Q: The target is a HicB-like antitoxin of toxin-antitoxin system domain-containing protein.

Target sequence: MRKKKISYKNRQLPVLIEKDEDGFYVVECPLFSGCYTQGKTLDEALKNIHEVIEICLKERENQKELKEYHPQELSFHTINLPDKLYA

Starting nanobody, numbered sequentially: QVQLVESGGGLAKPGGSLRLSCVATGTIFLIMLGGWYRQAPGKDRELVAEIFSSGNTNYADSVKGRFTISRDDAKNAVYLQMSDLKSEDTAVYYCNIYAYLRGRRPRLLHEYWGQGTRVTVSS

The two are predicted to dock like this:
Amino acid sequence: MRKKKISYKNRQLPVLIEKDEDGFYVVECPLFSGCYTQGKTLDEALKNIHEVIEICLKERENQKELKEYHPQELSFHTINLPDKLYA
Amino acid sequence: QVQLVESGGGLAKPGGSLRLSCVATGTIFLIMLGGWYRQAPGKDRELVAEIFSSGNTNYADSVKGRFTISRDDAKNAVYLQMSDLKSEDTAVYYCNIYAYLRGRRPRLLHEYWGQGTRVTVSS
């Protein structure tokens, strides 16, 4: 083993998952800038994003963000764009 | 395929300086995290310094104030400027890079290691 893994006990972090046009699962953690990955299956993508989150948490600013992260609600919404801007 | 080309190691006197270079070849879109690790004989590999795409850095306590990590994204390179070298800095130094590549899986993060470059500090 070339380096130790960092453990962050008992925390739940939000991830956004999309299946793209090529069939890959694209995952991001919106709490940290540049925290994204992909996988061929949902399970692979979730395993991969866990590793990327650990790497992001090596940065002190992200550790601070996690410490202050206490949302009262998490929800997902879509927003319609006007036809005139795309037509 | 990505390969890391390490250079700049060798023999130095105590108090001297060396500059390690790690240049990644291949279809790199973005180096997310670059760093240097070292391993002395009979010891575990340890982090020396790392630099994020944000420009933020981490250093081992033993090298703070003496070593400086930097990056050049145009060259896909990570550098370690080592100053005020001590005998305790003698080790094999390994470049470590986490990167996103151009191609079919552009959001998959890949890890790469260099082959190692020896640094010897002796009086």

A: All structures and binding outcomes here are computed predictions, not measurements.

Q: Binder Arg107 in CDR3 lies against target Val26, Tyr36, Thr37 and Gln38. Does R107M improve, impair or maintain binding?

A: It likely maintains predicted binding, so the parent sequence stays. Methionine touches the same residues, suggesting the charge is dispensable. However, a backbone hydrogen bond to target Thr37 disappears, and binder Arg104 leaves target Phe24.

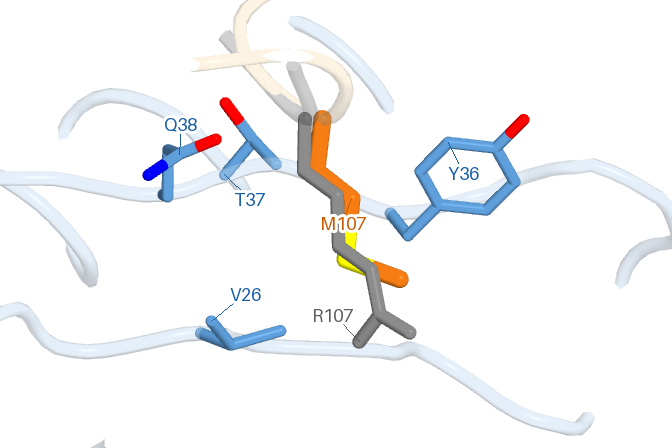
R107M (old side chain gray, new orange) beside target Val26, Tyr36, Thr37 and Gln38 (blue). Only one of the repeated predictions is pictured each time, with dashes for its possible hydrogen bonds; only those that persist from model to model count as bonds in the text.

Q: Binder framework Glu50 forms a salt bridge with target Lys58, whose backbone hydrogen-bonds to CDR2 Asn58. Is E50I with N58G a gain or a loss?

A: A predicted loss, with no reliable bound arrangement. Removing both polar links may be responsible, but their effects cannot be separated.

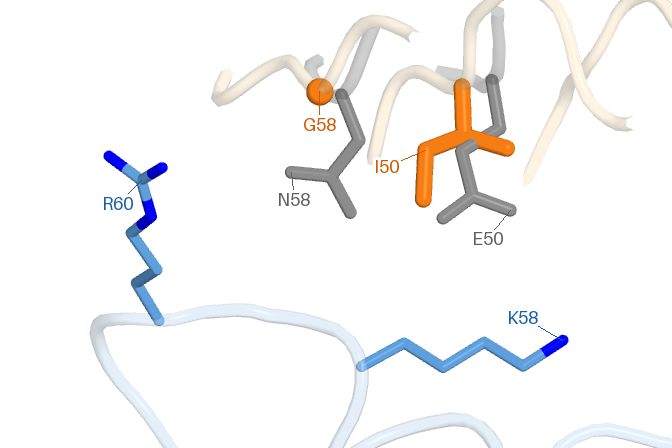
E50I and N58G near target Lys58 and Arg60.

Q: Binder Asn56 in CDR2 touches and hydrogen-bonds to target Glu59. Does binding get worse or better with N56Y?

A: Worse, as modelled. The binder's placement becomes uncertain; perhaps a bulky ring cannot reproduce the small amide's bond.

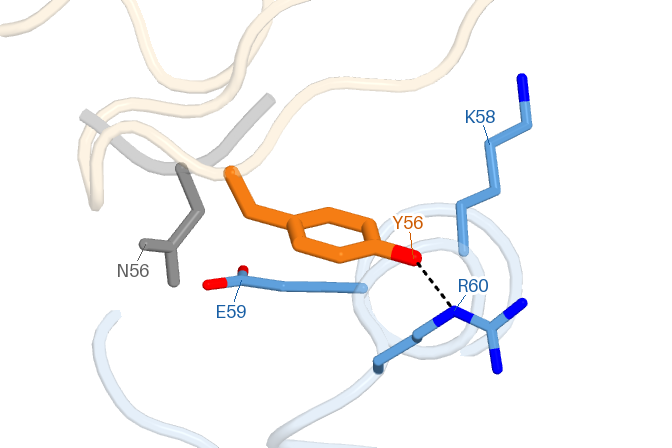
N56Y near target Lys58, Glu59 and Arg60.

Q: Binder Met32 in CDR1 rests on target Ile55. In which direction does M32K push binding?

A: Upward, in the prediction, and it joins the parent sequence. Lys32 contacts target Val52 and hydrogen-bonds to the backbone of target Gly34, while binder Asn56 gains a bond to target Glu61. Lysine probably suits this spot because its carbon chain covers a nonpolar surface while its amine reaches a carbonyl.

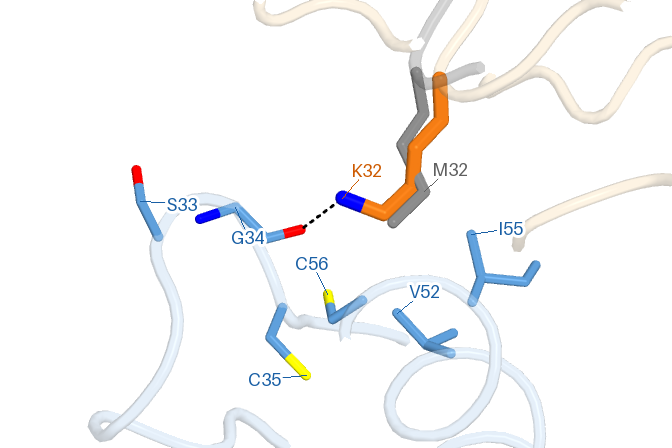
M32K among target Gly34, Val52 and Ile55.

Q: Binder Tyr98 in CDR3 touches target Ile55, and binder Arg107 still lies along the target's Tyr36 to Gln38 strand. Should I prioritize Y98F with R107M?

A: No; expected binding falls. Both positions keep their contacts, though binder Arg104 again leaves target Phe24. The missing hydroxyl may matter, but neither mutation is isolated in this parent sequence.

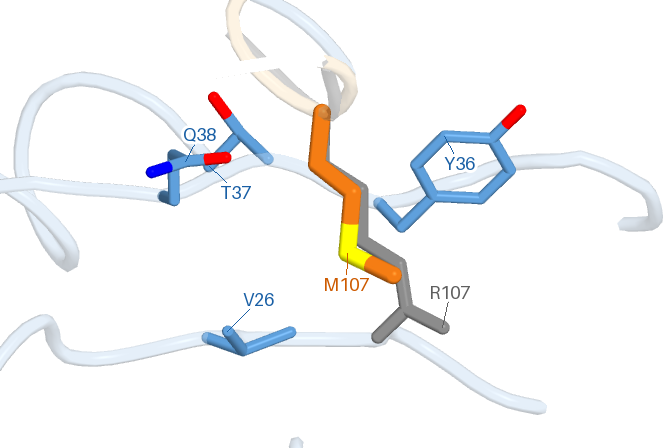
R107M beside target Val26, Tyr36, Thr37 and Gln38.

Q: Binder Leu33 in CDR1 sits against target Ile55. Is complex formation favoured or disfavoured by L33F?

A: Disfavoured, as computed. The ring contacts target Lys58 instead, and binder Asn56 loses its bond to target Glu61. Leucine may fit this part of the helix more snugly.

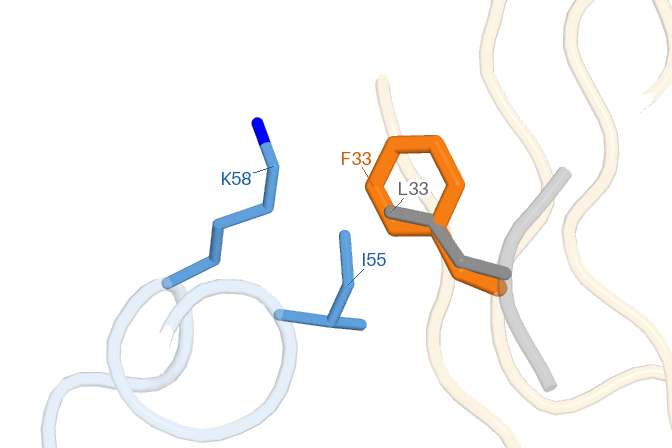
L33F beside target Ile55 and Lys58.

Q: Binder Leu108 in CDR3 only grazes target Thr37, Gln38 and Asn48. Estimate whether L108H improves, impairs or maintains binding.

A: It is predicted to impair it. Histidine touches and hydrogen-bonds to target Gln38, binder Tyr100 bonds to target Gly34's backbone, and binder Arg105 trades target Lys40 for salt bridges with Asp20 and Asp22. Binder Arg104 loses target Phe24, but these mostly attractive changes do not explain the decline.

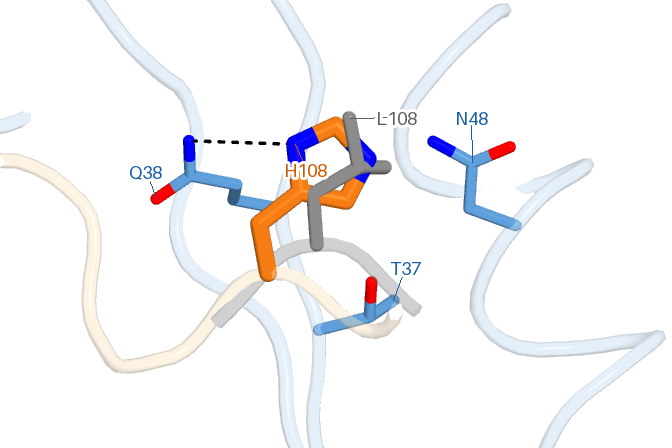
L108H near target Thr37, Gln38 and Asn48.

Q: Binder Leu30 in CDR1 has no lasting target contact, while CDR3 Arg104 leans on target Phe24. Is L30N with R104E a gain or a loss?

A: A modelled gain, and both enter the parent sequence. Asn30 still lacks a steady partner, Glu104 merely brushes target Phe24 and Gln38, and binder Asn56 settles against target Glu59. These contacts explain little, and neither mutation can be credited alone.

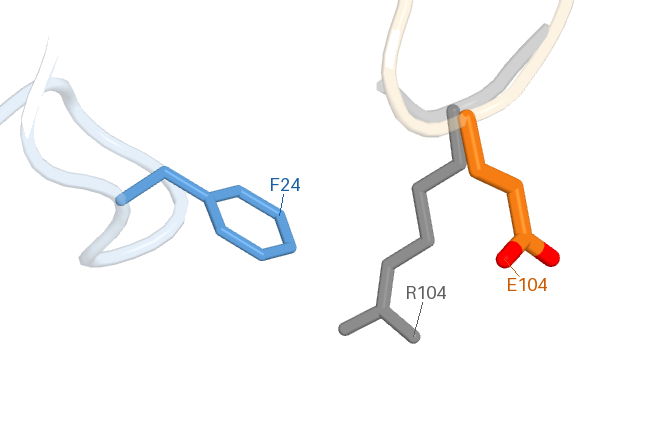
R104E near target Phe24.

Q: Binder Phe29 in CDR1 skims target Tyr36, and CDR2 Ser54 hydrogen-bonds to target Glu59. Is binding worse or better with F29Y and S54G?

A: Far worse, by prediction. Neither new residue holds a target contact. Losing serine's hydroxyl and loosening the loop with glycine could be costly, though F29Y may contribute.

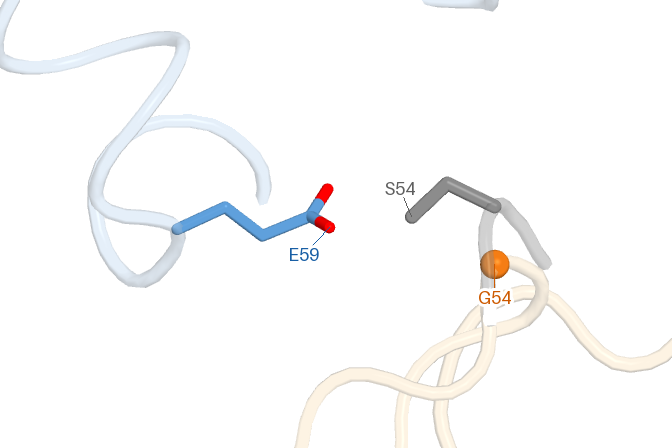
S54G near target Glu59.

Q: Binder Phe52 in CDR2 lies across target Lys58 and Glu59. Which way does F52Y push binding?

A: Sharply downward, as computed, leaving no dependable model of the complex. The site may demand phenylalanine's exact shape, with no room for a hydroxyl.

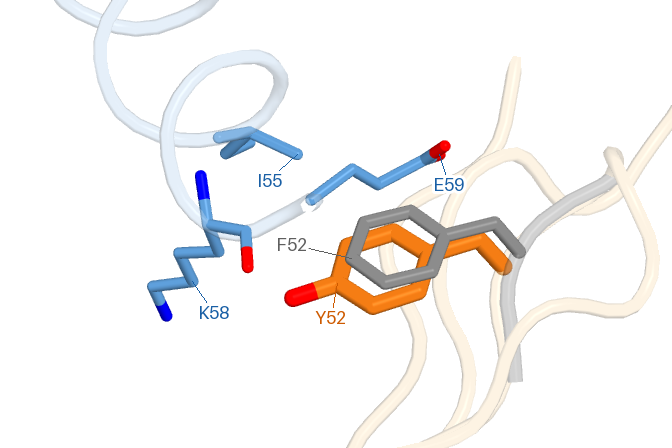
F52Y near target Ile55, Lys58 and Glu59.

Q: Binder Arg105 in CDR3 touches target Phe24, Gln38 and the similarly charged Lys40, and pairs with Glu44. Binder Leu108 still makes only glancing contact. Should I prioritize R105K with L108Q?

A: No; predicted binding falls. Lys105 keeps target Phe24 and pairs with Asp20 and Asp22, Gln108 hydrogen-bonds to target Asn48, and binder Pro106 gains packing. However, binder Glu50 loses its salt bridge, and binder Arg107 loses packing against target Val26 and Thr37. Those losses may outweigh the gains.

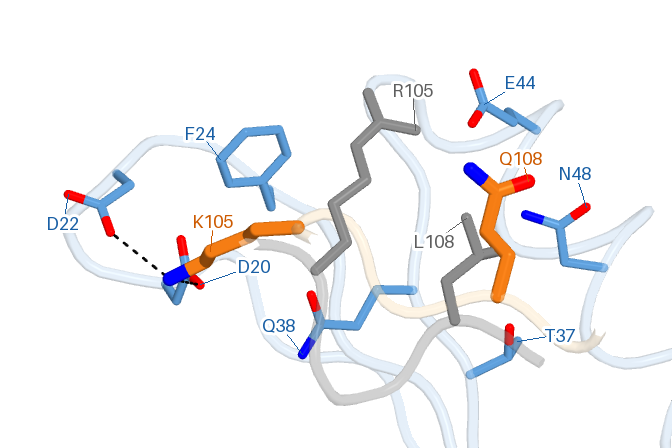
R105K and L108Q near target Asp20, Asp22, Phe24 and Asn48.

Q: Binder Arg107 still contacts target Val26, Tyr36, Thr37 and Gln38. In the current parent sequence, does R107M favour or disfavour complex formation?

A: It favours it in the model and is carried forward. Met107 rests on target Tyr36 and Gln38, and its backbone bonds to Thr37 and Gln38, including the latter's backbone. Binder Arg105 moves away from target Lys40, pairs with Asp20 and Asp22, and hydrogen-bonds to Gln38, although binder Glu50 loses its salt bridge.

Closer backbone pairing and better charge matching probably help. In earlier trials R107M came with the loss of binder Arg104's packing, a cost that may no longer apply with Glu104.

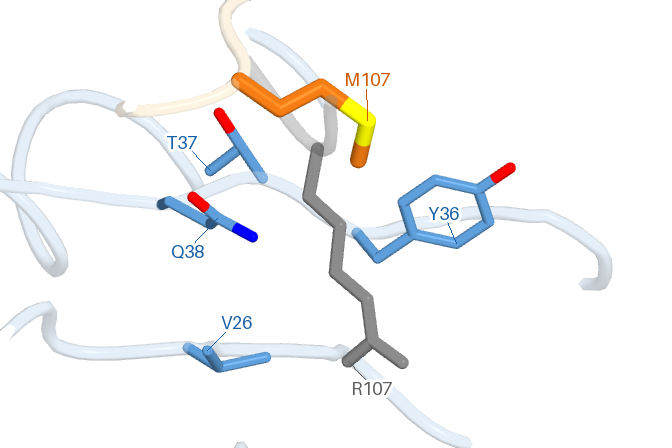
R107M beside target Val26, Tyr36, Thr37 and Gln38.

Q: Binder Leu108 now rests against target Asn48. Does L108V improve, impair or maintain binding?

A: It is expected to maintain it, and the parent sequence stays. Valine only brushes target Thr37, Gln38 and Asn48, so leucine's packing seems to add little.

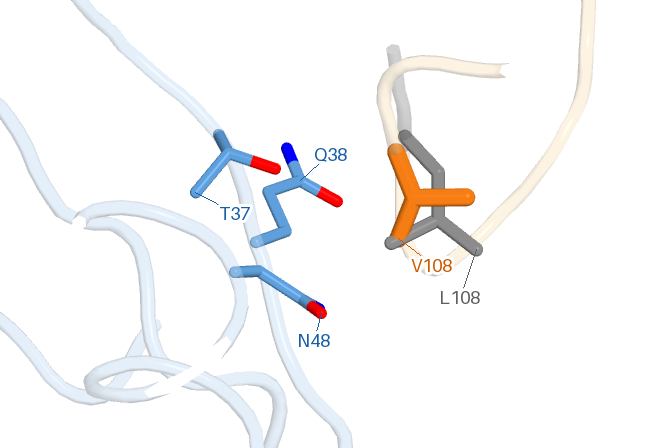
L108V near target Thr37, Gln38 and Asn48.

Q: Binder Tyr100 in CDR3 presses against target Tyr36 and hydrogen-bonds to its backbone. Is Y100I a gain or a loss?

A: A large predicted loss, and the binder cannot be placed with confidence. Isoleucine lacks both the ring and the hydroxyl that probably anchor CDR3 to this strand.

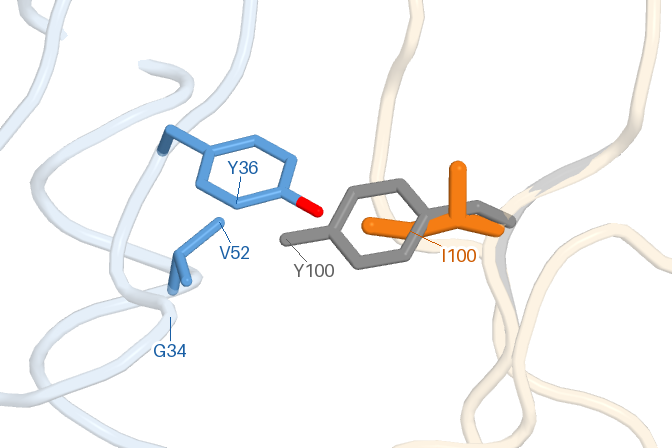
Y100I, laid onto the parent sequence's pose, near target Gly34, Tyr36 and Val52.

Q: Binder Asn56 bonds to target Glu59, while binder Arg105 engages target Asp20, Asp22, Phe24 and Gln38. Does binding get worse or better with N56H and R105T?

A: Much worse, as modelled. His56 keeps the bond and also touches target Glu61, but Thr105 retains only target Phe24. The lost salt bridges are a plausible cause, though this trial does not isolate them.

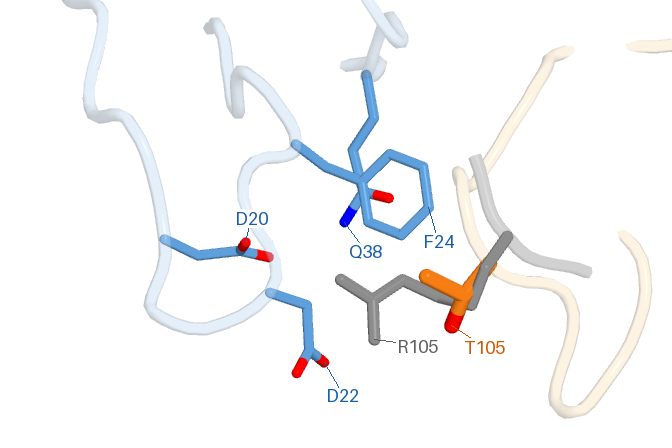
R105T near target Asp20, Asp22, Phe24 and Gln38.

Q: Binder Phe52 still covers target Lys58 and Glu59. In which direction does F52L push binding?

A: Steeply downward, by prediction. Leucine touches both residues and binder Glu50 regains its salt bridge, but binder Asn58 loses its bond to the target backbone. Together with F52Y, this suggests a need for a flat, unsubstituted ring.

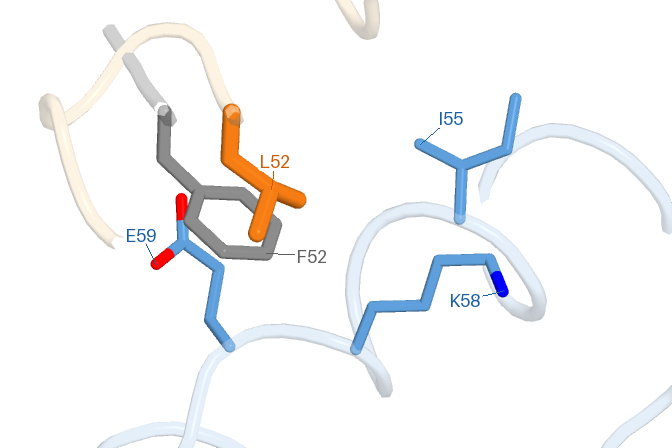
F52L beside target Ile55, Lys58 and Glu59.

Q: Binder Leu109 in CDR3 nestles against target Val52 and Ile55. Should I prioritize L109I?

A: No particular reason; computed binding is about the same, so the parent sequence stays. Isoleucine keeps both contacts and adds target Glu51. This nonpolar helix face apparently accepts either shape.

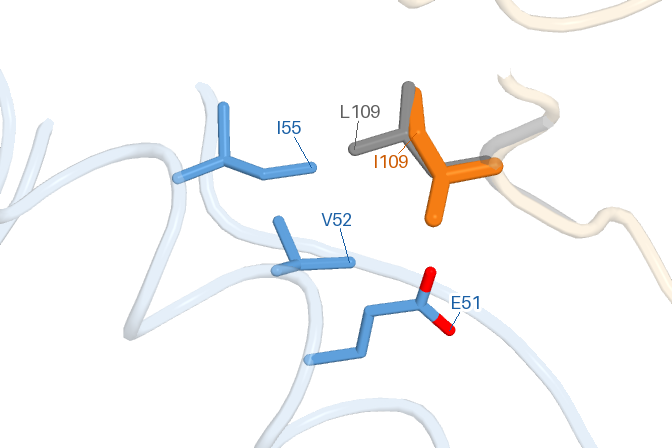
L109I beside target Glu51, Val52 and Ile55.

Q: Binder Pro106 in CDR3 fits against target Phe24, Gln38, Gly39 and Lys40. Is complex formation favoured or disfavoured by P106D?

A: Strongly disfavoured, in the prediction. Asp106 makes a backbone bond to target Asn48 but sits near the negative target Glu44. Neighbouring contacts shift, and binder Tyr100 loses its hold on target Tyr36. Charge repulsion and the loss of proline's rigidity probably disturb the loop.

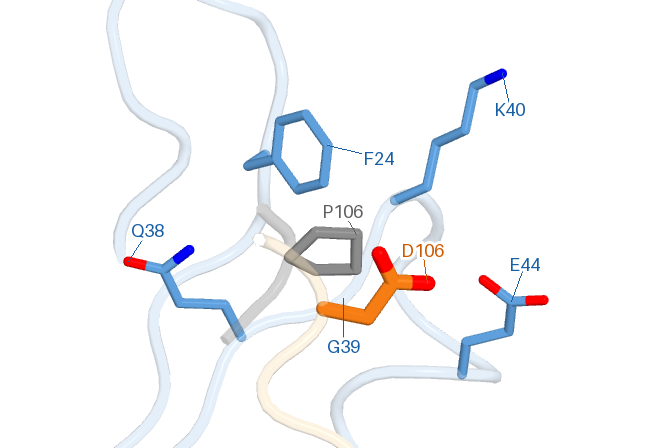
P106D near target Phe24, Gln38, Gly39, Lys40 and Glu44.

Q: Which design is best overall?

A: The one carrying L30N, M32K, R104E and R107M. It is predicted to bind far better than the start, with moderate confidence in its interface.

Its sequence: QVQLVESGGGLAKPGGSLRLSCVATGTIFNIKLGGWYRQAPGKDRELVAEIFSSGNTNYADSVKGRFTISRDDAKNAVYLQMSDLKSEDTAVYYCNIYAYLRGERPMLLHEYWGQGTRVTVSS

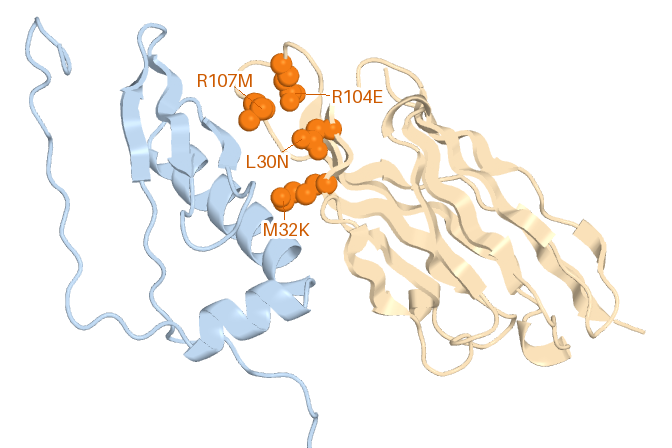
The final complex, with the target pale blue, the binder pale orange and the changed side chains as orange spheres.

Q: What does this target want from a binder?

A: Along the target's Val52 to Glu59 stretch, the predictions favour nonpolar packing from binder Leu33, Tyr98, Phe52 and leucine or isoleucine at 109. Small polar binder residues Ser54, Asn56 and Asn58 add hydrogen bonds, and Lys32 reaches the backbone of target Gly34.

Along the target's Tyr36 to Gly39 strand, they favour binder Tyr100's ring and hydroxyl, a rigid Pro106 and backbone bonding from Met107, with a positive Arg105 facing target Asp20 and Asp22. Methionine's benefit appears only once the other retained mutations are present.

The predictions argue most clearly against replacing binder Phe52 or Tyr100, or putting aspartate at 106. They also discourage rings at binder positions 33, 56 and 108, even where a ring brings new contacts.